The target is a DNA-binding protein from Burkholderiales: MPNTTAHPALPVAKYLLERYGPLMHGRELWSTLGYVSAQAFRSAVRKGTVPIGTFTIESRRGRFAKTLDVAAWLSSLDSSDEATGSMEPVLEKTMPP

The starting binder is a nanobody: QVQLQESGGGLVQAGGSLRLSCAASGIILSLYILAWYRQTPGKQRERIAIILPEGFMLYVDSVKGRFTISRDDAKNTMYLQMNSLIPEDTAVYYCNLFMTTDDKPVHFWGRGTQVTVSS

Structure prediction before any mutation:
């Protein structure tokens, strides 16, 4: 359940901008978006499921995203998950045969 | 499969300290975005600290300077050191692990541990 101003007050944008500047790429990009590997990120790019806009830059290797978009994504996760995920500590689900 | 278990909560006098632990099994913590949340009755759950896989750490203003999130990779355990506690810190504290698959974000939660700060 998102509040009207789901604001966790984490200073994500400030710290990411200070550390990475206006664009993120490479390991820092996909790990900060929560991917566990470059391959998981590349698969998401191919499928169009990356949650923010990404792009290439002429003469630069790799795929980039705006640091502020990454920060907004991270900030939004609290609201979305809290609205759906009750405080249940354990997901279990091994289906019996 | 994935299990997160908090410990270290309890009753403490204002001005005191506590250290919360979150032990993980079935997963390697250093690969993921990790967080501590807290919740008081009747209020929404609040993310108060995160640590990124690269070791970058963020805090909300209300705990900055008093709380420190950390990770011990050898023990596969996350910590929250809480100093200079005040009654407003009274809450259930949850550890959280976040990852994004190529399809969707996934959260895993611990069961929570109660912290009560008396004046």
């Amino acid at each position: 359940m998102p509040n009207t101003t789901a604001h966790p007050a984490l200073p994500v944008a400030k710290y990411l901008l200070e550390r990475y500047g206006p664009l993120m790429h490479g390991r820092e990009l996909w790990s900060t978006l929560g991917y566990v590997s470059a391959q998981a990120f590349r698969s998401a790019v191919r499928k169009g499921t990356v949650p923010i806009g990404t792009f290439t830059i002429e003469s630069r290797r790799g795929r980039f995203a705006k640091t502020l978009d990454v920060a907004a994504w991270l900030s939004s996760l609290d609201s979305s998950d809290e609205a759906t995920g009750s405080m249940e500590p354990v997901l279990e689900k091994t289906m019996p045969p | 499969q994935v299990q997160l278990q908090e410990s270290g909560g309890g009753l403490v006098q204002a001005g005191g300290s506590l250290r919360l632990s979150c032990a993980a099994s079935g997963i390697i913590l250093s690969l993921y975005i990790l967080a501590w949340y807290r919740q008081t009755p009747g209020k929404q759950r609040e993310r108060i600290a995160i640590i990124l896989p690269e070791g970058f750490m963020l805090y909300v203003d209300s705990v900055k300077g008093r709380f420190t999130i950390s990770r011990d990779d050898a023990k596969n355990t996350m910590y929250l050191q809480m100093n200079s506690l005040i009654p407003e810190d009274t809450a259930v504290y949850y550890c959280n692990l976040f990852m994004t698959t190529d399809d969707k974000p996934v959260h895993f939660w611990g069961r929570g541990t109660q912290v009560t700060v008396s004046s």

The site combines three kinds of surface. Target helices carrying Tyr15, Arg19 and Arg27 meet the nanobody's CDR2 loop. The target's Leu33 to Val36 stretch and nearby Lys47 receive CDR3, with CDR1 alongside, while target Leu10 and Asp78 lie against the framework. Numbering is sequential along each chain and follows no antibody scheme.

All structures and changes in binding described here are computational predictions, unconfirmed by measurement. Each mutant is built on the best design so far, the incumbent, and compared with it. Replacements are always in the binder.

## Mutant 1: Pro53Ala, Phe56Ser, Phe98Lys

In the starting design, Pro53 rests on target Ser31, Phe56 on target Tyr15 and Leu16, and Phe98 on target Gly34 and Leu77. The mutant ranks worse and is set aside. It yields no reliable bound structure. Removing two aromatic rings and placing a charge near a leucine could be costly, but the three effects cannot be separated.

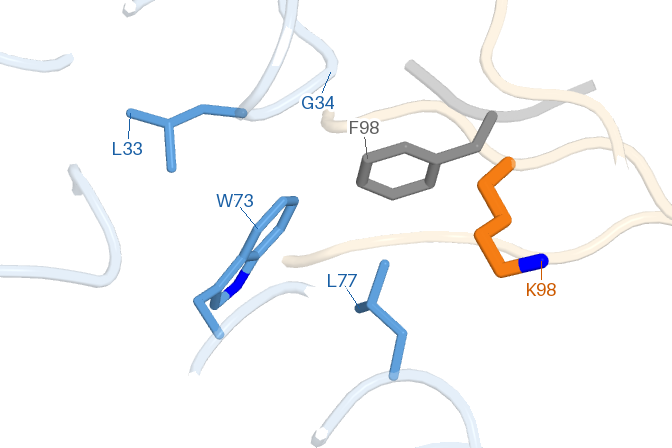
Phe98Lys, with the old side chain gray, the new one orange, and target Leu33, Gly34, Trp73 and Leu77 blue. Dashes in these pictures mark polar contacts in a single prediction; some don't hold up in repeat predictions, and the text doesn't count them.

## Mutant 2: Phe56Ile

This time the ring lying against target Tyr15 and Leu16 is replaced alone. The ranking is essentially unchanged, so the starting design stays. Isoleucine touches target Tyr15, Arg19 and Tyr20, which suggests that the position does not need an aromatic residue.

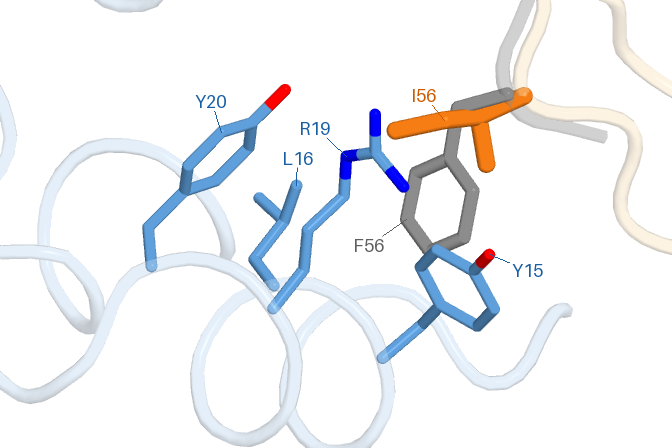
Phe56Ile beside target Tyr15, Leu16, Arg19 and Tyr20.

## Mutant 3: Tyr59Asp, Met99His, Thr101Gln

Met99 leans on target Val36, whereas Tyr59 only grazes target Leu10 and Pro11, and Thr101 target Tyr35. The mutant performs about as well as the incumbent in silico and is not kept. His99 preserves the Val36 contact. The binder shifts, and its Asp102 exchanges some contacts for others, so gains and losses may cancel.

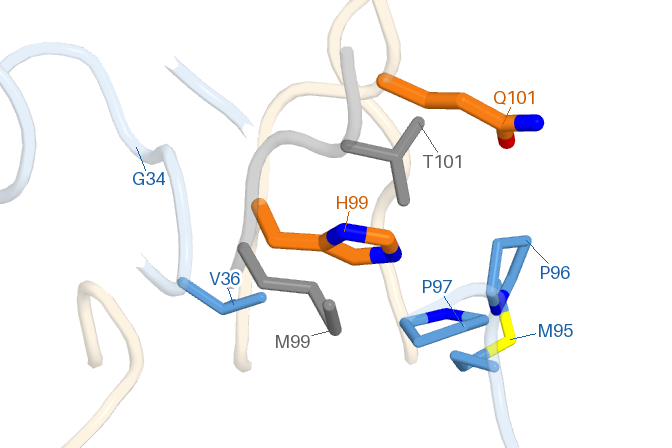
Met99His and Thr101Gln, with target Gly34, Val36 and Met95 to Pro97.

## Mutant 4: Met99Phe, His107Asp

Both positions are in CDR3, where Met99 contacts target Val36 and His107 brushes target Leu77. The modelled interface improves, making this the incumbent. In a shifted pose, Phe99 still meets Val36, and Asp107 has no lasting partner. A rigid ring may cover the valine better than flexible methionine does, although either replacement could be responsible.

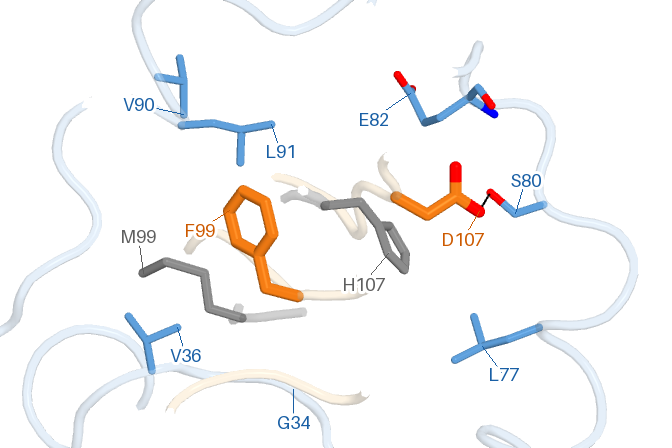
Met99Phe and His107Asp, with target residues including Gly34, Val36 and Leu77.

## Mutant 5: Leu58Tyr, Asp102His, Val106Leu

Leu58 of CDR2 nestles among target Leu10, Pro11, Val12 and Tyr15. In CDR3, Asp102 hydrogen-bonds to target Ser43 and forms a salt bridge with target Lys47, while Val106 has no stable contact. This mutant ranks far worse and is dropped. No dependable pose emerges, so crowding by tyrosine and loss of the charge pair are only possible explanations.

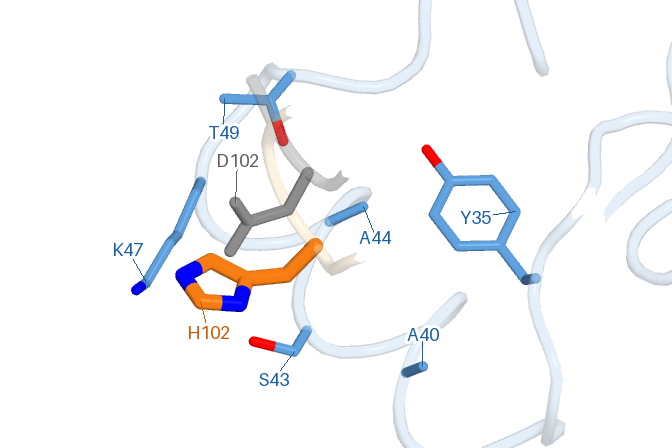
Asp102His near target Ser43, Ala44, Lys47 and Thr49.

## Mutant 6: Phe98Ile, Thr100Tyr

Phe98 now sits against target Trp73 and Leu77. Thr100 hydrogen-bonds to the target backbone at Leu33 and Gly34 and touches target Tyr35. The pair underperforms badly in silico, leaving the incumbent in place. The binder cannot be positioned with confidence. Isoleucine may fill too little space, or tyrosine's hydroxyl may be poorly accommodated, but neither is tested alone.

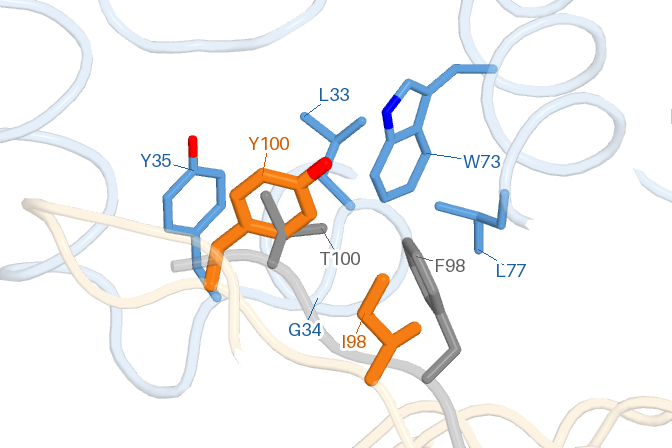
Thr100Tyr and Phe98Ile, with target Leu33 to Tyr35, Trp73 and Leu77.

## Mutant 7: Phe108Trp

Phe108, at the end of CDR3, makes no consistent contact with the target. Enlarging it leaves the ranking about level, and phenylalanine stays. The pose moves, Trp108 just reaches target Glu92, and binder Phe56 loses target Leu16. The larger ring seems to find little to hold.

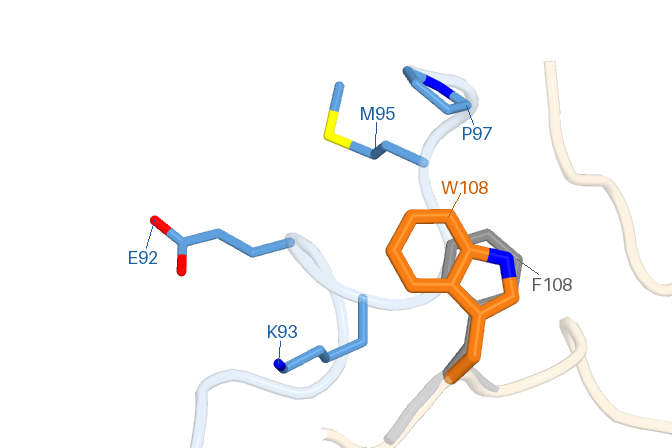
Phe108Trp near target Glu92, Lys93, Met95 and Pro97, with the old binder laid onto the new pose.

## Mutant 8: Ile33Pro, Leu58Val, Thr100Ile

Ile33 of CDR1 touches target Gly34, Leu58 covers the patch around target Val12, and Thr100 bonds to the target backbone at Leu33 and Gly34. The ranking falls steeply and the mutant is discarded. There is no trustworthy structure to inspect. Proline can distort a backbone, valine shortens a side chain's reach and isoleucine lacks threonine's hydroxyl, and any of these might contribute.

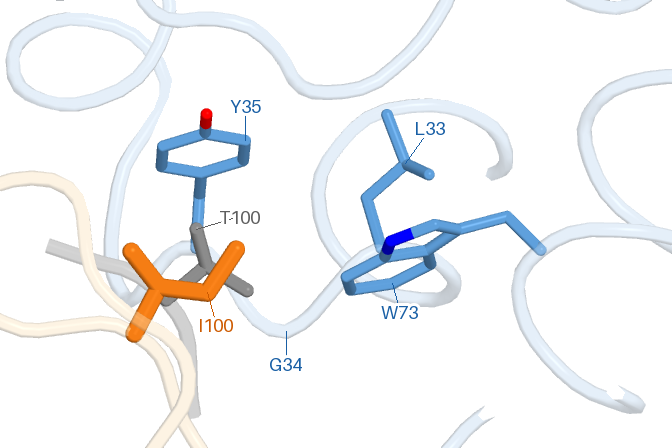
Thr100Ile beside target Leu33, Gly34, Tyr35 and Trp73.

## Mutant 9: Glu54Leu, Leu58Ile

In CDR2, Glu54 forms a salt bridge with target Arg27, and Leu58 contacts target Leu10, Pro11, Val12 and Tyr15. The mutant outperforms the incumbent in silico and takes its place. Leu54 lies along target Arg27 and Glu28, and Ile58 keeps the same partners. The binder shifts, also losing the salt bridge from its Arg47 to target Asp78. Exposed charge pairs often contribute little, and leucine may avoid repulsion from Glu28, but the gain could equally come from Ile58.

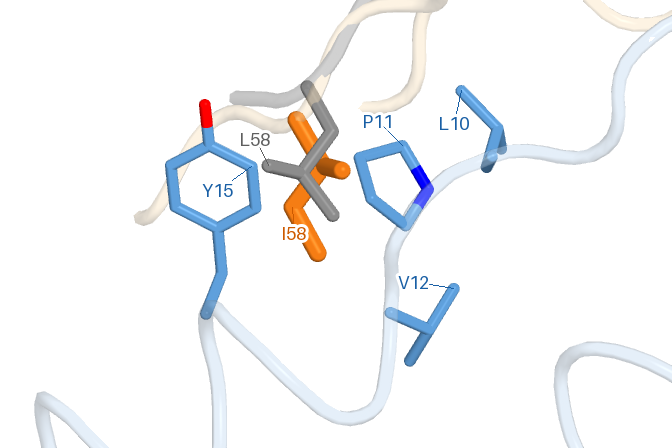
Leu58Ile among target Leu10, Pro11, Val12 and Tyr15.

## Mutant 10: Ile50Leu

Ile50, at the start of CDR2, rests against target Leu10. Its isomer ranks about the same and is not adopted. Leu50 reaches the same residue despite a change in pose, so this hydrophobic contact appears to accept either shape.

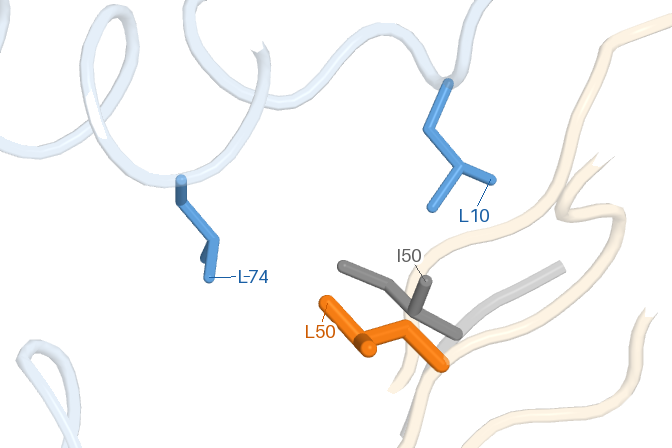
Ile50Leu with target Leu10 and Leu74.

## Mutant 11: Phe99Thr

The ring covering target Val36 gives way to a small polar side chain. The modelled interface deteriorates, so Phe99 is retained. Thr99 gains a hydrogen bond to the backbone of target Gly34 but gives up Val36, and binder Asp102 loses some packing. Methionine, histidine and phenylalanine all reach the valine, and covering it is probably worth more than the new bond.

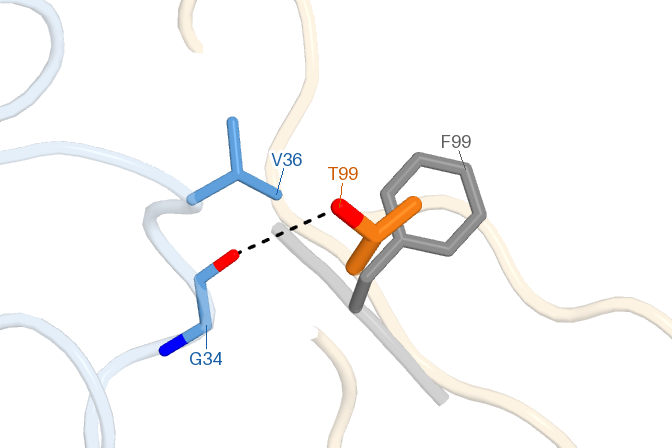
Phe99Thr next to target Gly34 and Val36.

## Mutant 12: Phe56Asp

In the incumbent, Phe56 lies against target Tyr15, Leu16 and Arg19. With aspartate the design ranks better, and it becomes the new incumbent. Asp56 hydrogen-bonds to target Tyr15 and Tyr20 and forms a salt bridge with Arg19. This single replacement can take the credit. A carboxylate likely suits the two hydroxyls and the positive charge, which phenylalanine and isoleucine cannot engage in the same way.

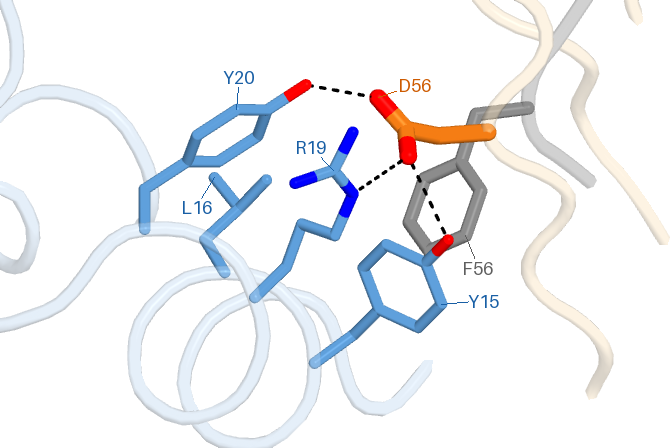
Phe56Asp facing target Tyr15, Leu16, Arg19 and Tyr20.

## Mutant 13: Leu31Trp, Asp102Met

Leu31 of CDR1 skims target Val36, and Asp102 pairs with target Lys47. No clear change in rank follows, and the incumbent stands. Trp31 remains peripheral. Met102 lies along target Ser43, Ala44 and Lys47, with its backbone bonded to target Thr49, which may compensate for the missing salt bridge.

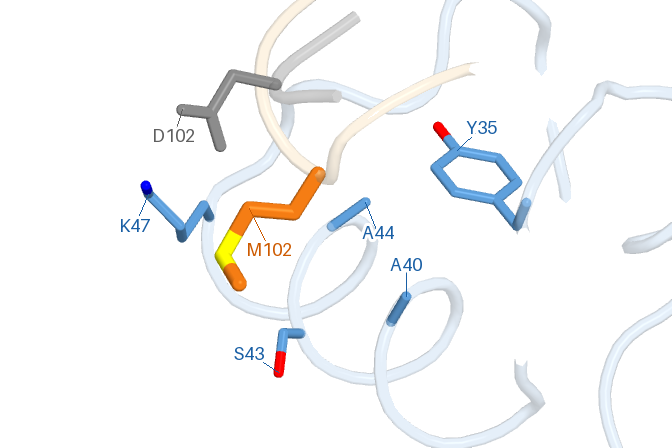
Asp102Met near target Ser43, Ala44 and Lys47, with the old binder laid onto the new pose.

## Mutant 14: Asp56Trp, Phe108Val

Asp56 holds its polar network with target Tyr15, Arg19 and Tyr20, while Phe108 scarcely reaches target Met95. The modelled interface deteriorates sharply, and neither replacement is kept. In a shifted pose, Trp56 touches Arg19 and bonds to Tyr20, but the salt bridge and the Tyr15 bond are gone. Val108 has no regular partner. Bulk disrupting the network is a plausible cause, though valine could also unsettle CDR3.

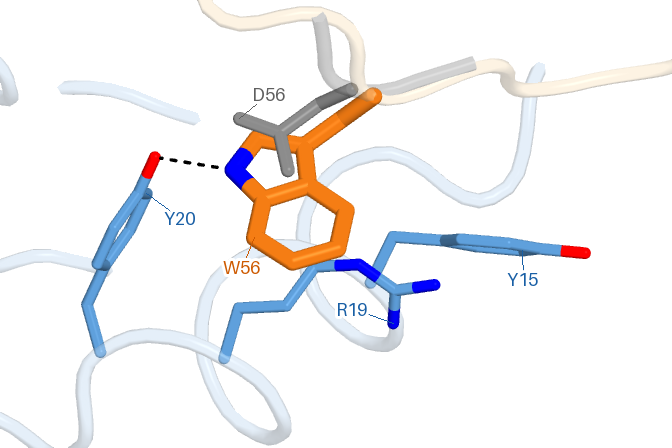
Asp56Trp with target Tyr15, Arg19 and Tyr20.

## Mutant 15: Leu31Gly, Tyr32Lys, Thr100Phe

Tyr32 rests on target Val36, which Leu31 only grazes, and Thr100 bonds to the target backbone at Leu33 and Gly34. The mutant outperforms the incumbent in silico, and all three replacements carry forward. Gly31 stays marginal and Lys32 still meets Val36. Phe100 loses the Leu33 bond but keeps the backbone pairing with Gly34 and extends its packing to target Leu33, Pro51 and Trp73. Binder Tyr37 and Asp103 also gain hydrogen bonds. Filling a hydrophobic recess may help, but the effect of Phe100 is not isolated.

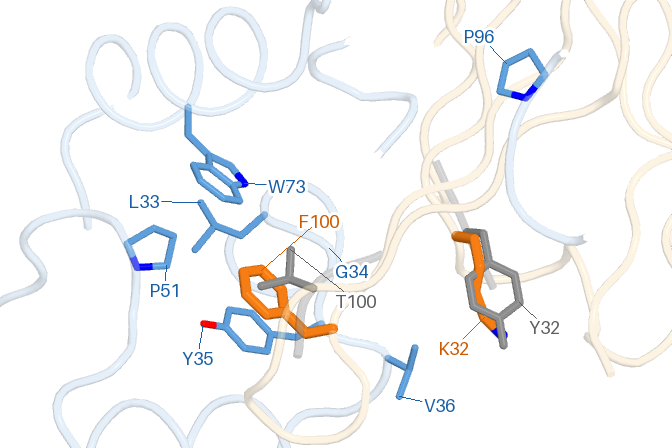
Thr100Phe and Tyr32Lys, with target residues including Leu33 to Val36, Pro51 and Trp73.

## Mutant 16: Ile58Trp, Phe100Met, Asp102Thr

Ile58 contacts target Pro11, Val12 and Tyr15, Phe100 reaches target Pro51 and Trp73, and Asp102 pairs with target Lys47. This combination ranks worse and is left behind. The binder moves, and its framework loses contact with target His7. Met100 keeps most of the ring's partners and Thr102 packs against Lys47, whereas Trp58 trades Pro11 and Tyr15 for target Leu74. Tryptophan may be too large here, although the other replacements could share the cost.

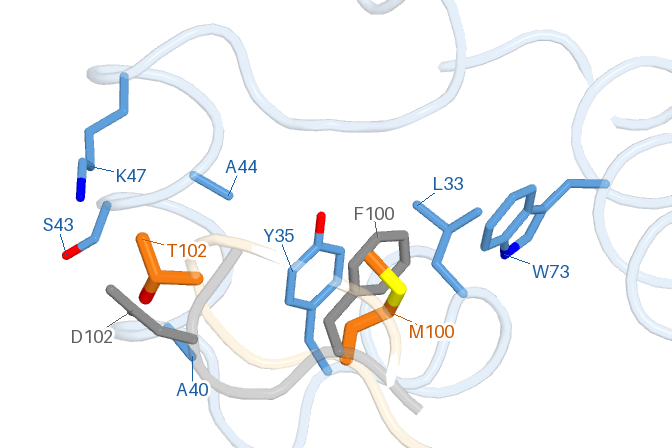
Phe100Met and Asp102Thr, with target residues including Tyr35, Ser43, Lys47 and Trp73.

## Mutant 17: Gly31Pro, Asp103Gln

Gly31 lightly touches target Tyr35 and Val36. Asp103 contacts target Ala44, hydrogen-bonds to target Thr49 and forms a salt bridge with target Lys47. The mutant underperforms in silico, so the incumbent remains. Pro31 now rests on Val36, and Gln103 touches Lys47 and Thr49 without either polar interaction. The lost charge is a likely reason, with proline's rigidity another candidate.

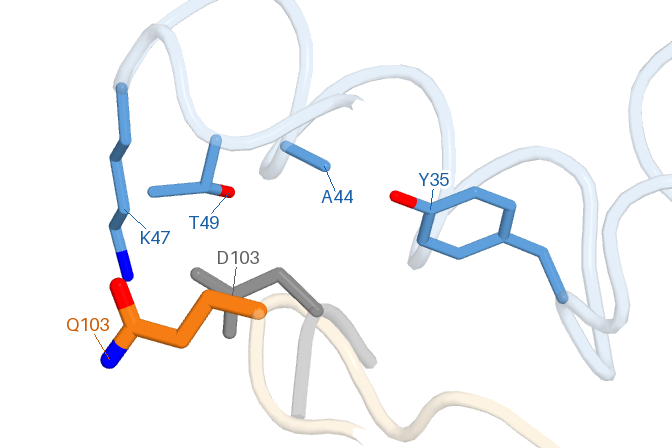
Asp103Gln beside target Tyr35, Ala44, Lys47 and Thr49.

## Mutant 18: Met57Arg, Phe100Asn, Asp102Glu

Met57 of CDR2 brushes target Tyr15, Phe100 fills the space by target Pro51 and Trp73, and Asp102 pairs with target Lys47. The mutant ranks roughly level with the incumbent and does not displace it. Arg57 remains peripheral. Asn100 gives up much of the packing but bonds to the target backbone as threonine did. Glu102 keeps the salt bridge and adds contacts with target Ser43, Ala44 and Thr49, which may offset the loss of the ring.

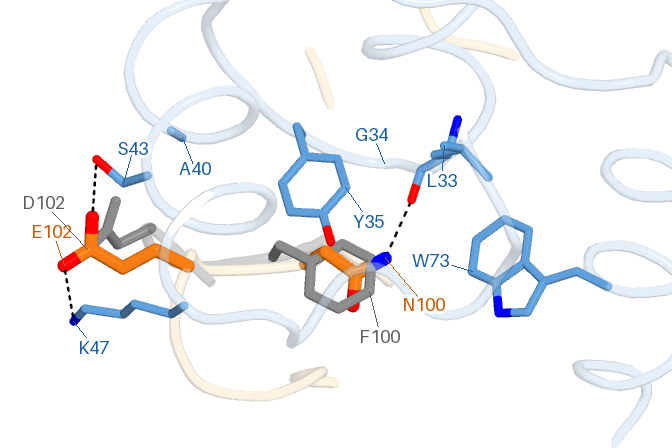
Phe100Asn and Asp102Glu, with target residues including Leu33 to Tyr35, Ser43 and Lys47.

## The best design and what the predictions favor

The best design overall is mutant 15: QVQLQESGGGLVQAGGSLRLSCAASGIILSGKILAWYRQTPGKQRERIAIILPLGDMIYVDSVKGRFTISRDDAKNTMYLQMNSLIPEDTAVYYCNLFFFTDDKPVDFWGRGTQVTVSS

It carries Leu31Gly, Tyr32Lys, Glu54Leu, Phe56Asp, Leu58Ile, Met99Phe, Thr100Phe and His107Asp. It ranks far better than the starting nanobody, and its interface is predicted with confidence.

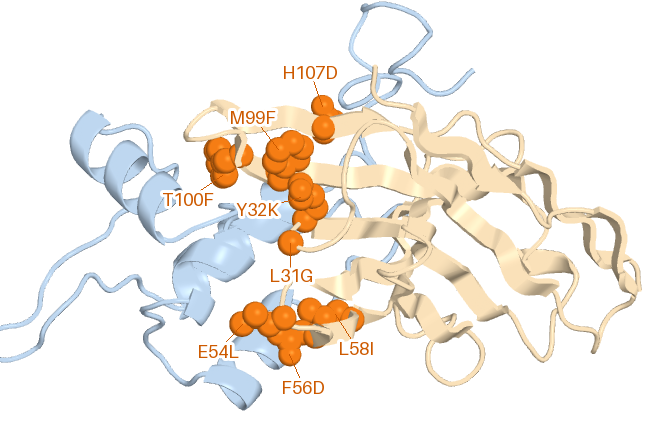
The final complex, with the target pale blue, the binder pale orange and the side chains that differ from the start as orange spheres.

The clearest preferences come from single replacements. The predictions favor aspartate at binder position 56, facing target Tyr15, Arg19 and Tyr20, and a side chain at 99 large enough to cover target Val36, such as phenylalanine.

Combined replacements give more tentative guidance. They favor a medium aliphatic residue at 58 against target Val12 and Tyr15, phenylalanine at 98 against target Trp73 and Leu77, and an acid at 103 near target Lys47. Position 100 pairs with the backbone of target Gly34 in every confident model. Phenylalanine there adds hydrophobic packing, while threonine or asparagine offers a hydrogen bond instead. Leucine is accepted at 50 and 54, and position 102 appears able to trade charge for packing.

The predictions argue against threonine at 99 and, less certainly, against tryptophan at 56, aromatic bulk at 58, removal of the ring at 98 and loss of the charge at 103. Enlarging peripheral residues such as 31 and 108 brings no predicted gain in binding.